# Side-chain swaps in a nanobody against an IS200/IS605 family transposase

The surface this nanobody covered on its target, an IS200/IS605 family transposase, consisted of β-strands and adjoining loops, with hydrophobic side chains lying among histidines and charged residues. Every structure and binding outcome here is a computed prediction, with no measurement behind it.

Target sequence: MYSSKARVKYFLLVHLIFVVKYRKPLLAVIGQEVKDRVIEIAKTSRFEIETMEVDQDHIHLLVKYEPNISISHMVNLLKQGTTYHLWQKHPNRLKLSFWKERIFWSPSYFACSVGQITQEAIRKYIEEQG

Starting nanobody: EVQLQESGGGLVQAGGSLRLSCAASGSIADAIVVGWYRQAPGKQREVVAVIISRRITIYVDSVKGRFTISRDNAKNTVYLQMNSLKPEDTAVYYCNVFIFGEDDREEWGKGTLVTVSS

Backbone model:
Amino acid sequence: MYSSKARVKYFLLVHLIFVVKYRKPLLAVIGQEVKDRVIEIAKTSRFEIETMEVDQDHIHLLVKYEPNISISHMVNLLKQGTTYHLWQKHPNRLKLSFWKERIFWSPSYFACSVGQITQEAIRKYIEEQG
Amino acid sequence: EVQLQESGGGLVQAGGSLRLSCAASGSIADAIVVGWYRQAPGKQREVVAVIISRRITIYVDSVKGRFTISRDNAKNTVYLQMNSLKPEDTAVYYCNVFIFGEDDREEWGKGTLVTVSS
């Protein structure tokens, strides 16, 4: 399975961390649904999810992306798309934690880009630590 | 509020080692991200190493195999072991934690100077 790209043959990697607002441990219950929605969003976007892990109150993503999309744009798509979906499916559960606003994630995020590297090197490192 | 104080910097010959410590004034056990950054004169601050979720460590390529980040939650301390130092490692090194909660915030140390002479 070999193909030649016409113009560009490189990609960028970034580690992203999103944290549930107020550190609510909601991902213990709906974490898989969040992961599924992240994959759906990535399929229609200019980035791919290489790995992702959830804990009770945060998600870690390793994202492969093309240089013409910004990290902030990817974060906005992922946060907004998952928040909208979760409120559509679980409004009563979310109101228990977020009664004033239709929110889910903390407004901040962590991002760490450590240069262009192959996804195999990054995946091995995460699997050995995780 | 957590305050961070780095120590262990100084002047060292190329090929030498230093161990940096970052003491926190309060508990960092729940910090999701802790790390070391550095800033050389005339350059932007860059990541050196971070620990995510107490189990994933990430290093910039230029220090892989030479530097090791660790944390000791009982002592509220983050460490950076720096081996095989090179003149290009000369920089002010900063400890950082990212705190998520009611209000998200970064806490930075004041920095410690590392000078590597050849």
């Amino acid at each position: 399975m070999y193909s030649s790209k016409a113009r560009v043959k490189y990609f960028l990697l970034v580690h992203l961390i999103f944290v549930v607002k107020y550190r609510k441990p909601l991902l213990a219950v709906i974490g898989q649904e969040v992961k599924d929605r992240v994959i759906e969003i990535a399929k229609t976007s200019r980035f791919e999810i290489e790995t992702m892990e959830v804990d009770q109150d945060h998600i870690h993503l390793l994202v492969k992306y093309e240089p013409n999309i910004s990290i902030s744009h990817m974060v906005n798509l992922l946060k907004q798309g998952t928040t909208y979906h979760l409120w559509q499916k679980h409004p009563n559960r979310l109101k228990l934690s977020f009664w004033k606003e239709r929110i889910f994630w903390s407004p901040s995020y962590f991002a760490c880009s450590v240069g262009q590297i192959t996804q195999e090197a990054i995946r091995k490192y995460i699997e050995e630590q995780g | 509020e957590v305050q961070l104080q780095e120590s262990g910097g100084g002047l060292v010959q190329a090929g030498g080692s230093l161990r940096l410590s970052c003491a926190a004034s309060g508990s960092i056990a729940d910090a999701i991200v802790v790390g070391w950054y550095r800033q050389a004169p005339g350059k932007q601050r860059e990541v050196v190493a971070v620990i995510i979720s107490r189990r994933i460590t990430i290093y910039v390529d230029s220090v892989k195999g030479r530097f090791t980040i660790s944390r000791d939650n009982a002592k509220n301390t983050v460490y950076l072991q720096m081996n095989s130092l090179k003149p290009e490692d000369t920089a002010v090194y900063y400890c950082n934690v990212f705190i998520f909660g009611e209000d998200d915030r970064e806490e930075w140390g004041k920095g410690t100077l590392v000078t590597v002479s050849s």

Numbering is sequential along each chain. Each variant was made from the running best, initially the starting nanobody, and compared with it.

## I58T

With I58T in CDR2, the binder was predicted to hold the target more loosely. Isoleucine had rested against target H15 and V114. Threonine kept both contacts and added a hydrogen bond to H15, which perhaps did not repay the loss of hydrophobic bulk. The swap was dropped.

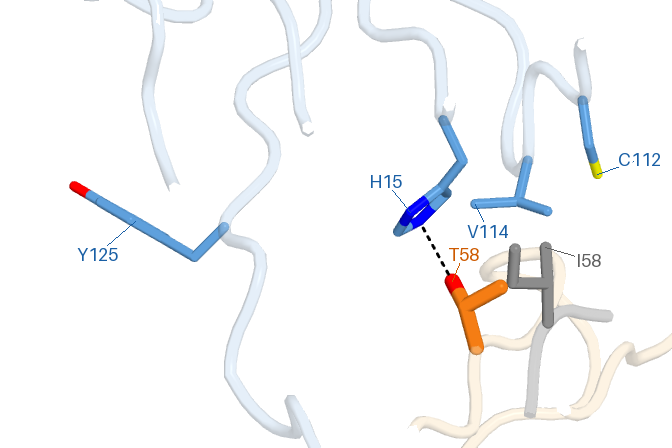
I58T near target H15 and V114, with the old side chain gray, the new one orange and target residues blue. Here and below, any dashes link polar atoms that lie close in one sampled model; only those that persist from model to model count as bonds in the text.

## I32T

Predicted binding strength for I32T, in CDR1, was lower than for the running best. Isoleucine had nestled against target V19, R23 and H58, whereas threonine offered only a hydrogen bond to R23. Nonpolar contact seemed the more valuable here, and isoleucine stayed.

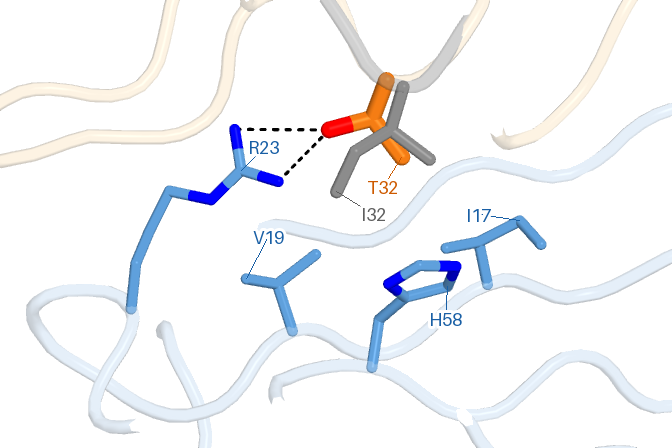
I32T beside target V19, R23 and H58.

## I58Y

Under I58Y, the modelled interface became weaker. Tyrosine retained target H15 and V114, hydrogen-bonded to H15, and reached F110, C112, T118 and I122. However, the pose shifted and the binder's framework V47 lost target C112. The ring may have fitted only by displacing the binder, and it was not kept.

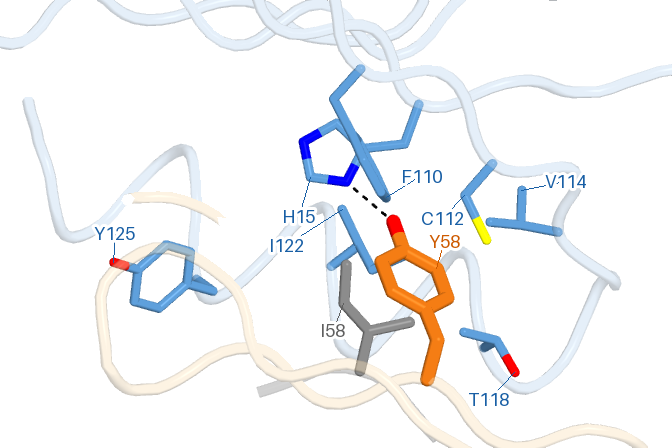
I58Y among target H15, F110, C112, V114, T118 and I122.

## D30Q and T57V

The predicted affinity of the D30Q and T57V variant came out about even with the running best. CDR1 residue 30 bonded to target R23 through its backbone, which either side chain allowed. CDR2 residue 57 had no stable contact before or after. Neither swap was carried forward.

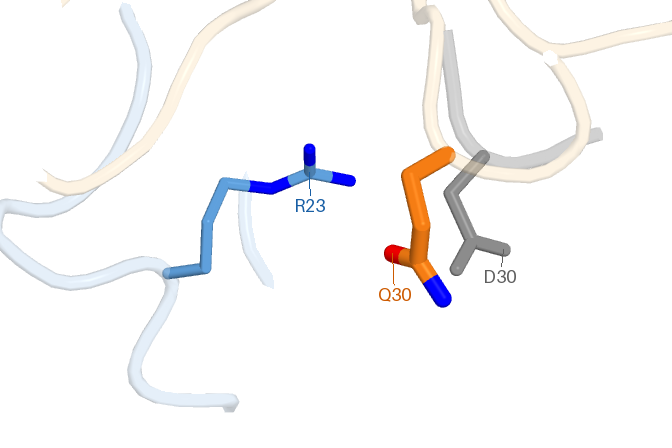
D30Q beside target R23.

## I32H

The I32H variant was expected to bind less tightly than the running best. Histidine preserved isoleucine's contacts with target V19, R23 and H58 and added hydrogen bonds to R23 and D57. The contacts alone do not explain the loss, though partly burying a polar ring may have been costly. Isoleucine remained.

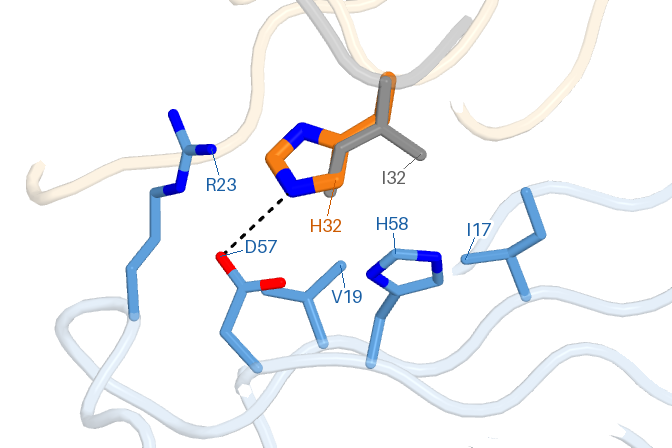
I32H near target V19, R23, D57 and H58.

## V50I and I58D

After V50I and I58D, the binder showed rough parity in computed affinity. In CDR2, V50 had only grazed target F110 and C112, while the larger isoleucine settled against H15 and C112. D58 kept target H15 and V114 and hydrogen-bonded to H15. Better filling at 50 may have offset a polar residue at 58, but the effects were not separated. The running best was unchanged.

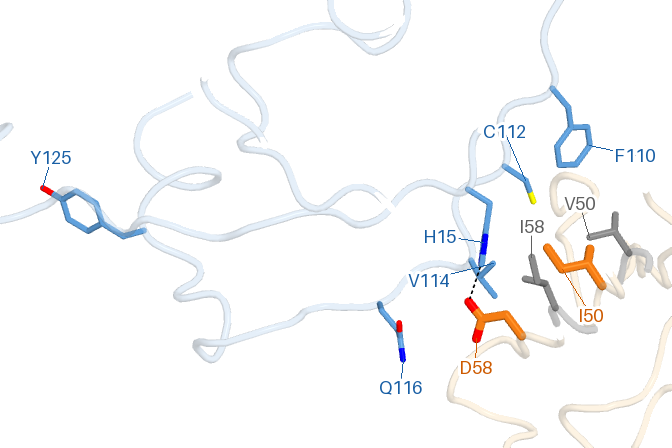
V50I and I58D near target H15, F110, C112 and V114.

## I52H and F100Y

Once I52H and F100Y were introduced, the binder was predicted to bind far more loosely. I52 in CDR2 had touched target I17, and F100 in CDR3 had lain against V19 and S108. The variant could not be placed reliably. Both swaps added polarity at largely nonpolar contacts, so either could have been responsible, and both were discarded.

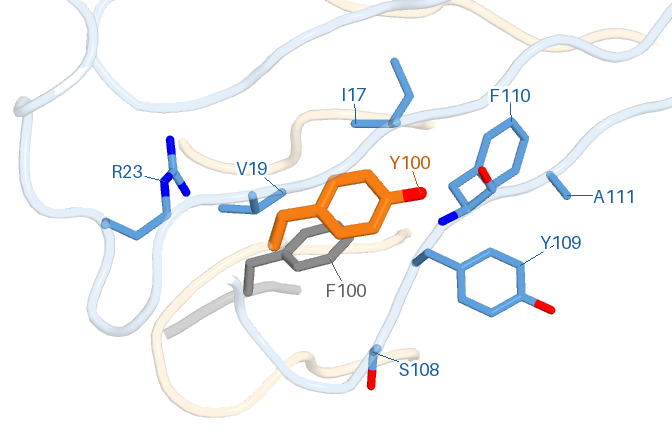
F100Y, laid onto the earlier pose, near target V19, S108 and Y109.

## I32L and F98Q

Computed binding strength with I32L and F98Q was higher than for the running best. Of isoleucine's target partners V19, R23 and H58, leucine kept only H58. In CDR3, F98 had leaned on target S108, whereas glutamine hydrogen-bonded to the Y109 backbone and touched F110. Binder I52 also reached F110.

An amide suits an exposed backbone group, and leucine preserved hydrophobic character, but neither swap can be credited alone. This variant became the running best.

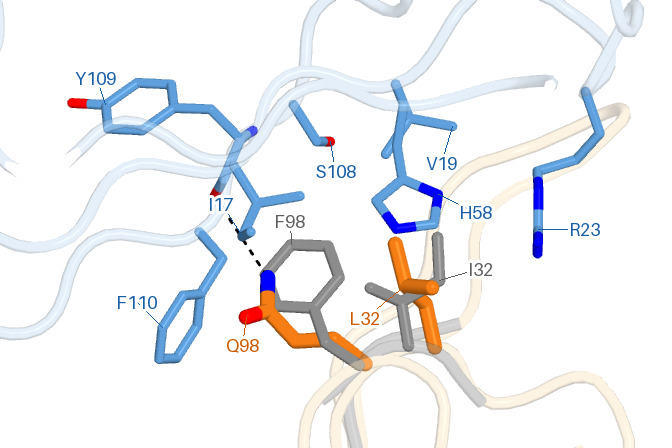
I32L and F98Q near target H58, S108, Y109 and F110.

## L32T and G101A

Under L32T and G101A, the predicted interface became much weaker. L32 had contacted target H58, and G101 in CDR3 had skimmed Y22 and R23. No dependable pose emerged. Threonine had already fared poorly at 32, and alanine might also have restricted the loop. Neither was retained.

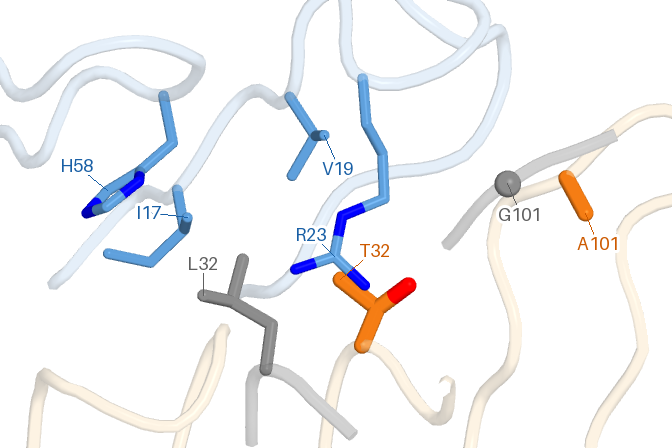
The L32T and G101A variant near target I17, V19, R23 and H58.

## G101D

The modelled affinity of G101D came out behind the running best. Glycine had brushed target Y22 and R23, but aspartate found no lasting partner, despite the nearby arginine. Although contacts formed elsewhere, binder D104 lost its hydrogen bond to the target S108 backbone. Glycine, which perhaps allowed a favorable CDR3 shape, stayed.

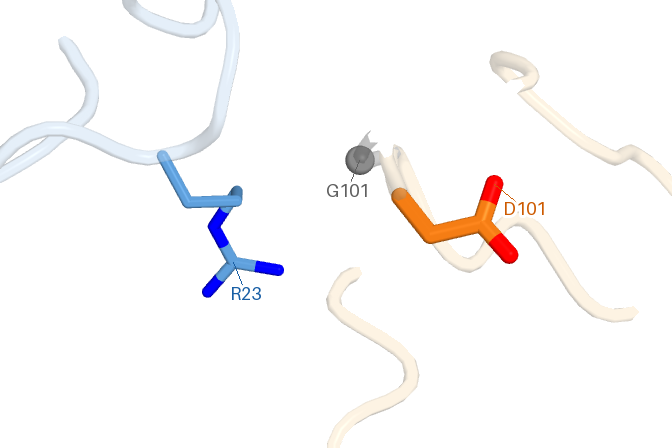
G101D near target R23.

## V33I and I56K

Together, V33I and I56K were predicted to bind more tightly than the running best. CDR1 residue 33 stayed against target F110, now with an extra methylene. In CDR2, I56 had touched target H60, while lysine formed a salt bridge with E53. Complementary charge and fuller packing were both plausible contributors, and the pair was adopted as the running best.

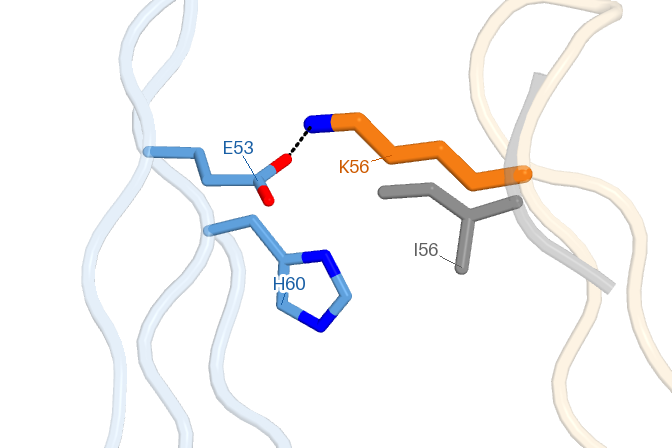
I56K beside target E53 and H60.

## V50K and I58T

After V50K and I58T, the binder showed a large loss in predicted affinity. V50 had sat against target F110 and I58 against H15, but the variant had no trustworthy placement. I58T had been unfavorable before, and lysine probably compounded this by bringing charge to a hydrophobic patch. Both were dropped.

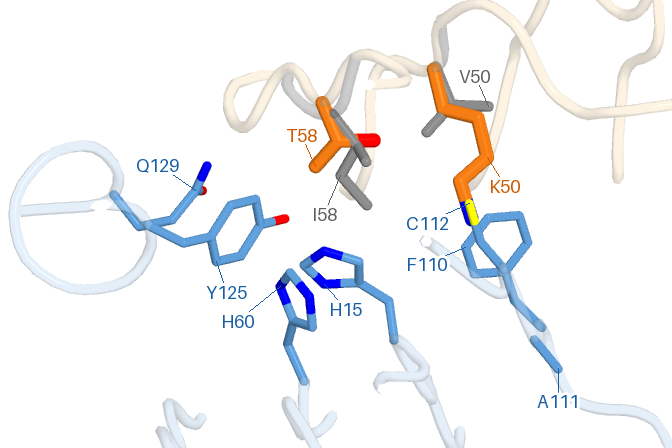
V50K and I58T, laid onto the earlier pose, near target H15, F110 and C112.

## S53P

With S53P in CDR2, the binder was expected to hold the target more tightly. Serine had by then made only glancing contact with target D55 and H58. Proline fitted against I17 and H58, and the neighboring binder R54 gained a salt bridge to target E53, although binder contacts with K21 and R23 were lost. The ring plausibly supplied nonpolar surface while stiffening the loop. This became the running best.

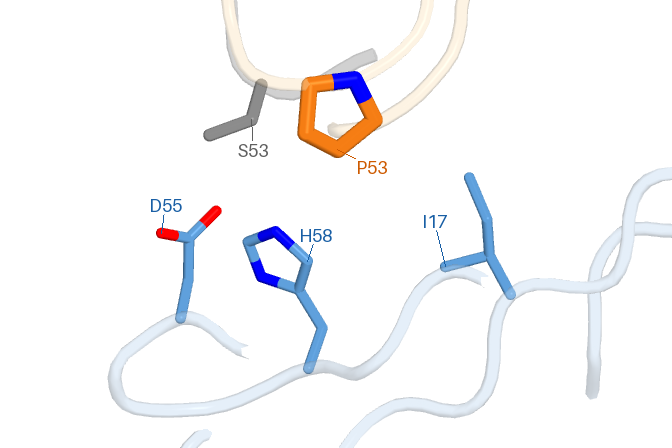
S53P near target I17, D55 and H58.

## L32E and I33V

Predicted binding strength with L32E and I33V was far below the running best. L32 had lightly touched target I17, V19, R23 and H58, and I33 had pressed against I17 and F110. No reliable pose was found. Since earlier designs accommodated V33, the new charge was the likelier cause, though it was not isolated. Neither swap was kept.

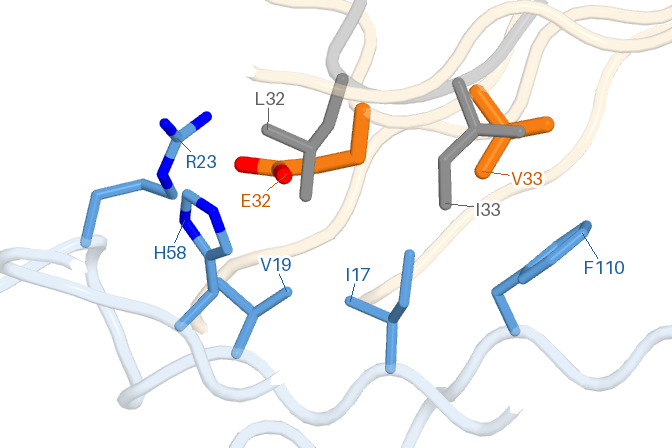
L32E and I33V, laid onto the earlier pose, near target I17, V19, R23 and F110.

## F100N

Under F100N, the modelled interface became far weaker. Phenylalanine had spanned target V19, S108 and Y109, and the asparagine variant could not be positioned with confidence. A small polar amide presumably could not replace that broad nonpolar face, so F100 remained.

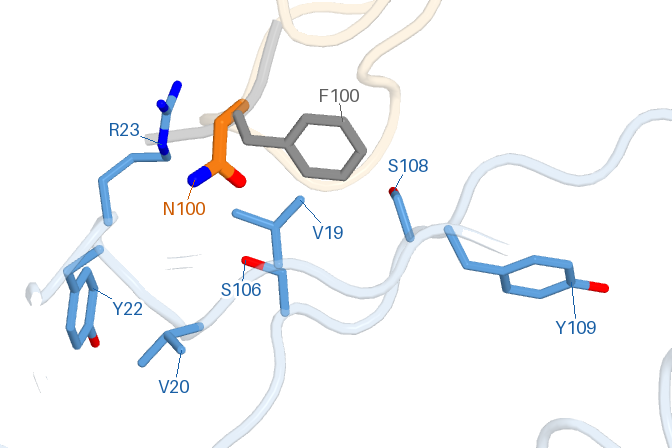
F100N, laid onto the earlier pose, near target V19, S108 and Y109.

## I33K and F100N

The computed affinity with I33K and F100N came out far behind the running best. The swaps replaced the side chains covering target I17 and F110 (I33) and V19, S108 and Y109 (F100), and the pose was again uncertain. F100N alone had done as much, leaving lysine's effect unknown. Both were discarded.

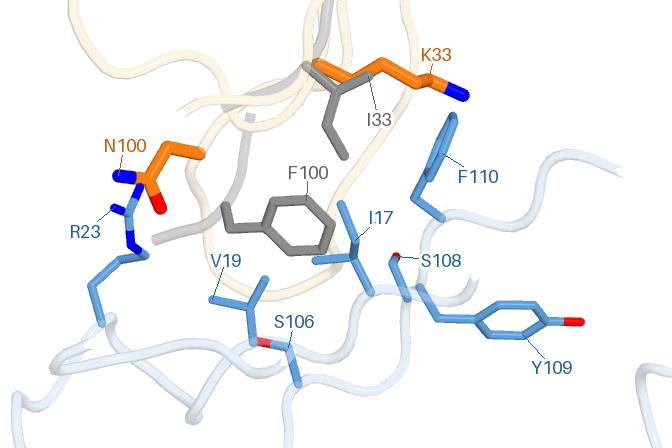
I33K and F100N, laid onto the earlier pose, near target I17, V19, Y109 and F110.

## I52V and D104G

The I52V and D104G variant was expected to bind less tightly than the running best. Valine kept isoleucine's contacts with target I17 and F110, although binder P53 lost I17. In CDR3, D104 had hydrogen-bonded to target S106 and S108, whereas glycine scarcely reached S108. Losing those bonds was a likely cost, but the smaller valine may have shared in it. Neither was adopted.

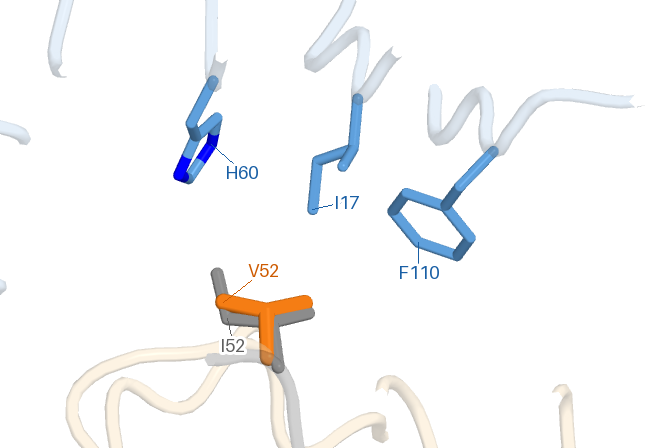
I52V near target I17, H60 and F110.

## The resulting design

The overall best carried I32L, V33I, S53P, I56K and F98Q, and was predicted to bind far better than the start, with a confidently modelled interface.

Final nanobody: EVQLQESGGGLVQAGGSLRLSCAASGSIADALIVGWYRQAPGKQREVVAVIIPRRKTIYVDSVKGRFTISRDNAKNTVYLQMNSLKPEDTAVYYCNVQIFGEDDREEWGKGTLVTVSS

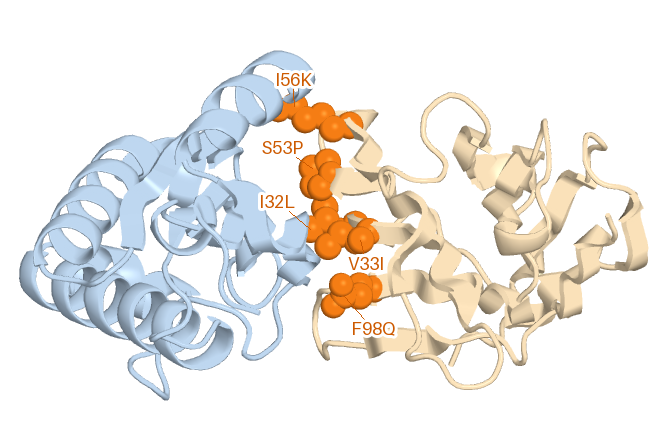
The final complex, with the target pale blue, the binder pale orange and side chains differing from the start as orange spheres.

## What the predictions favor

The predictions favored a hydrophobic center. Binder I33, V50, I52 and P53 together covered target I17, F110 and H58, while V47 and I58 met C112, with I58 also touching H15. Phenylalanine at 100, over target V19, S108 and Y109, appeared especially important. Position 32 did best with an aliphatic side chain, even with little direct contact.

Polar groups were favored where they had defined partners: binder R54 and K56 at the acidic patch of target E53 and D55, and D104 at target S106 and S108. Q98 arrived in an improved pair but had no steady contact in the final model, so its role remained uncertain.

The predictions argued against polar or charged residues at 32, asparagine at 100, aspartate at 101, and threonine or bulky tyrosine at 58. Lysine at 50 and histidine at 52 were suspect, though seen only in pairs. On this surface, extra hydrogen bonds did not reliably compensate for giving up a well-fitted nonpolar side chain.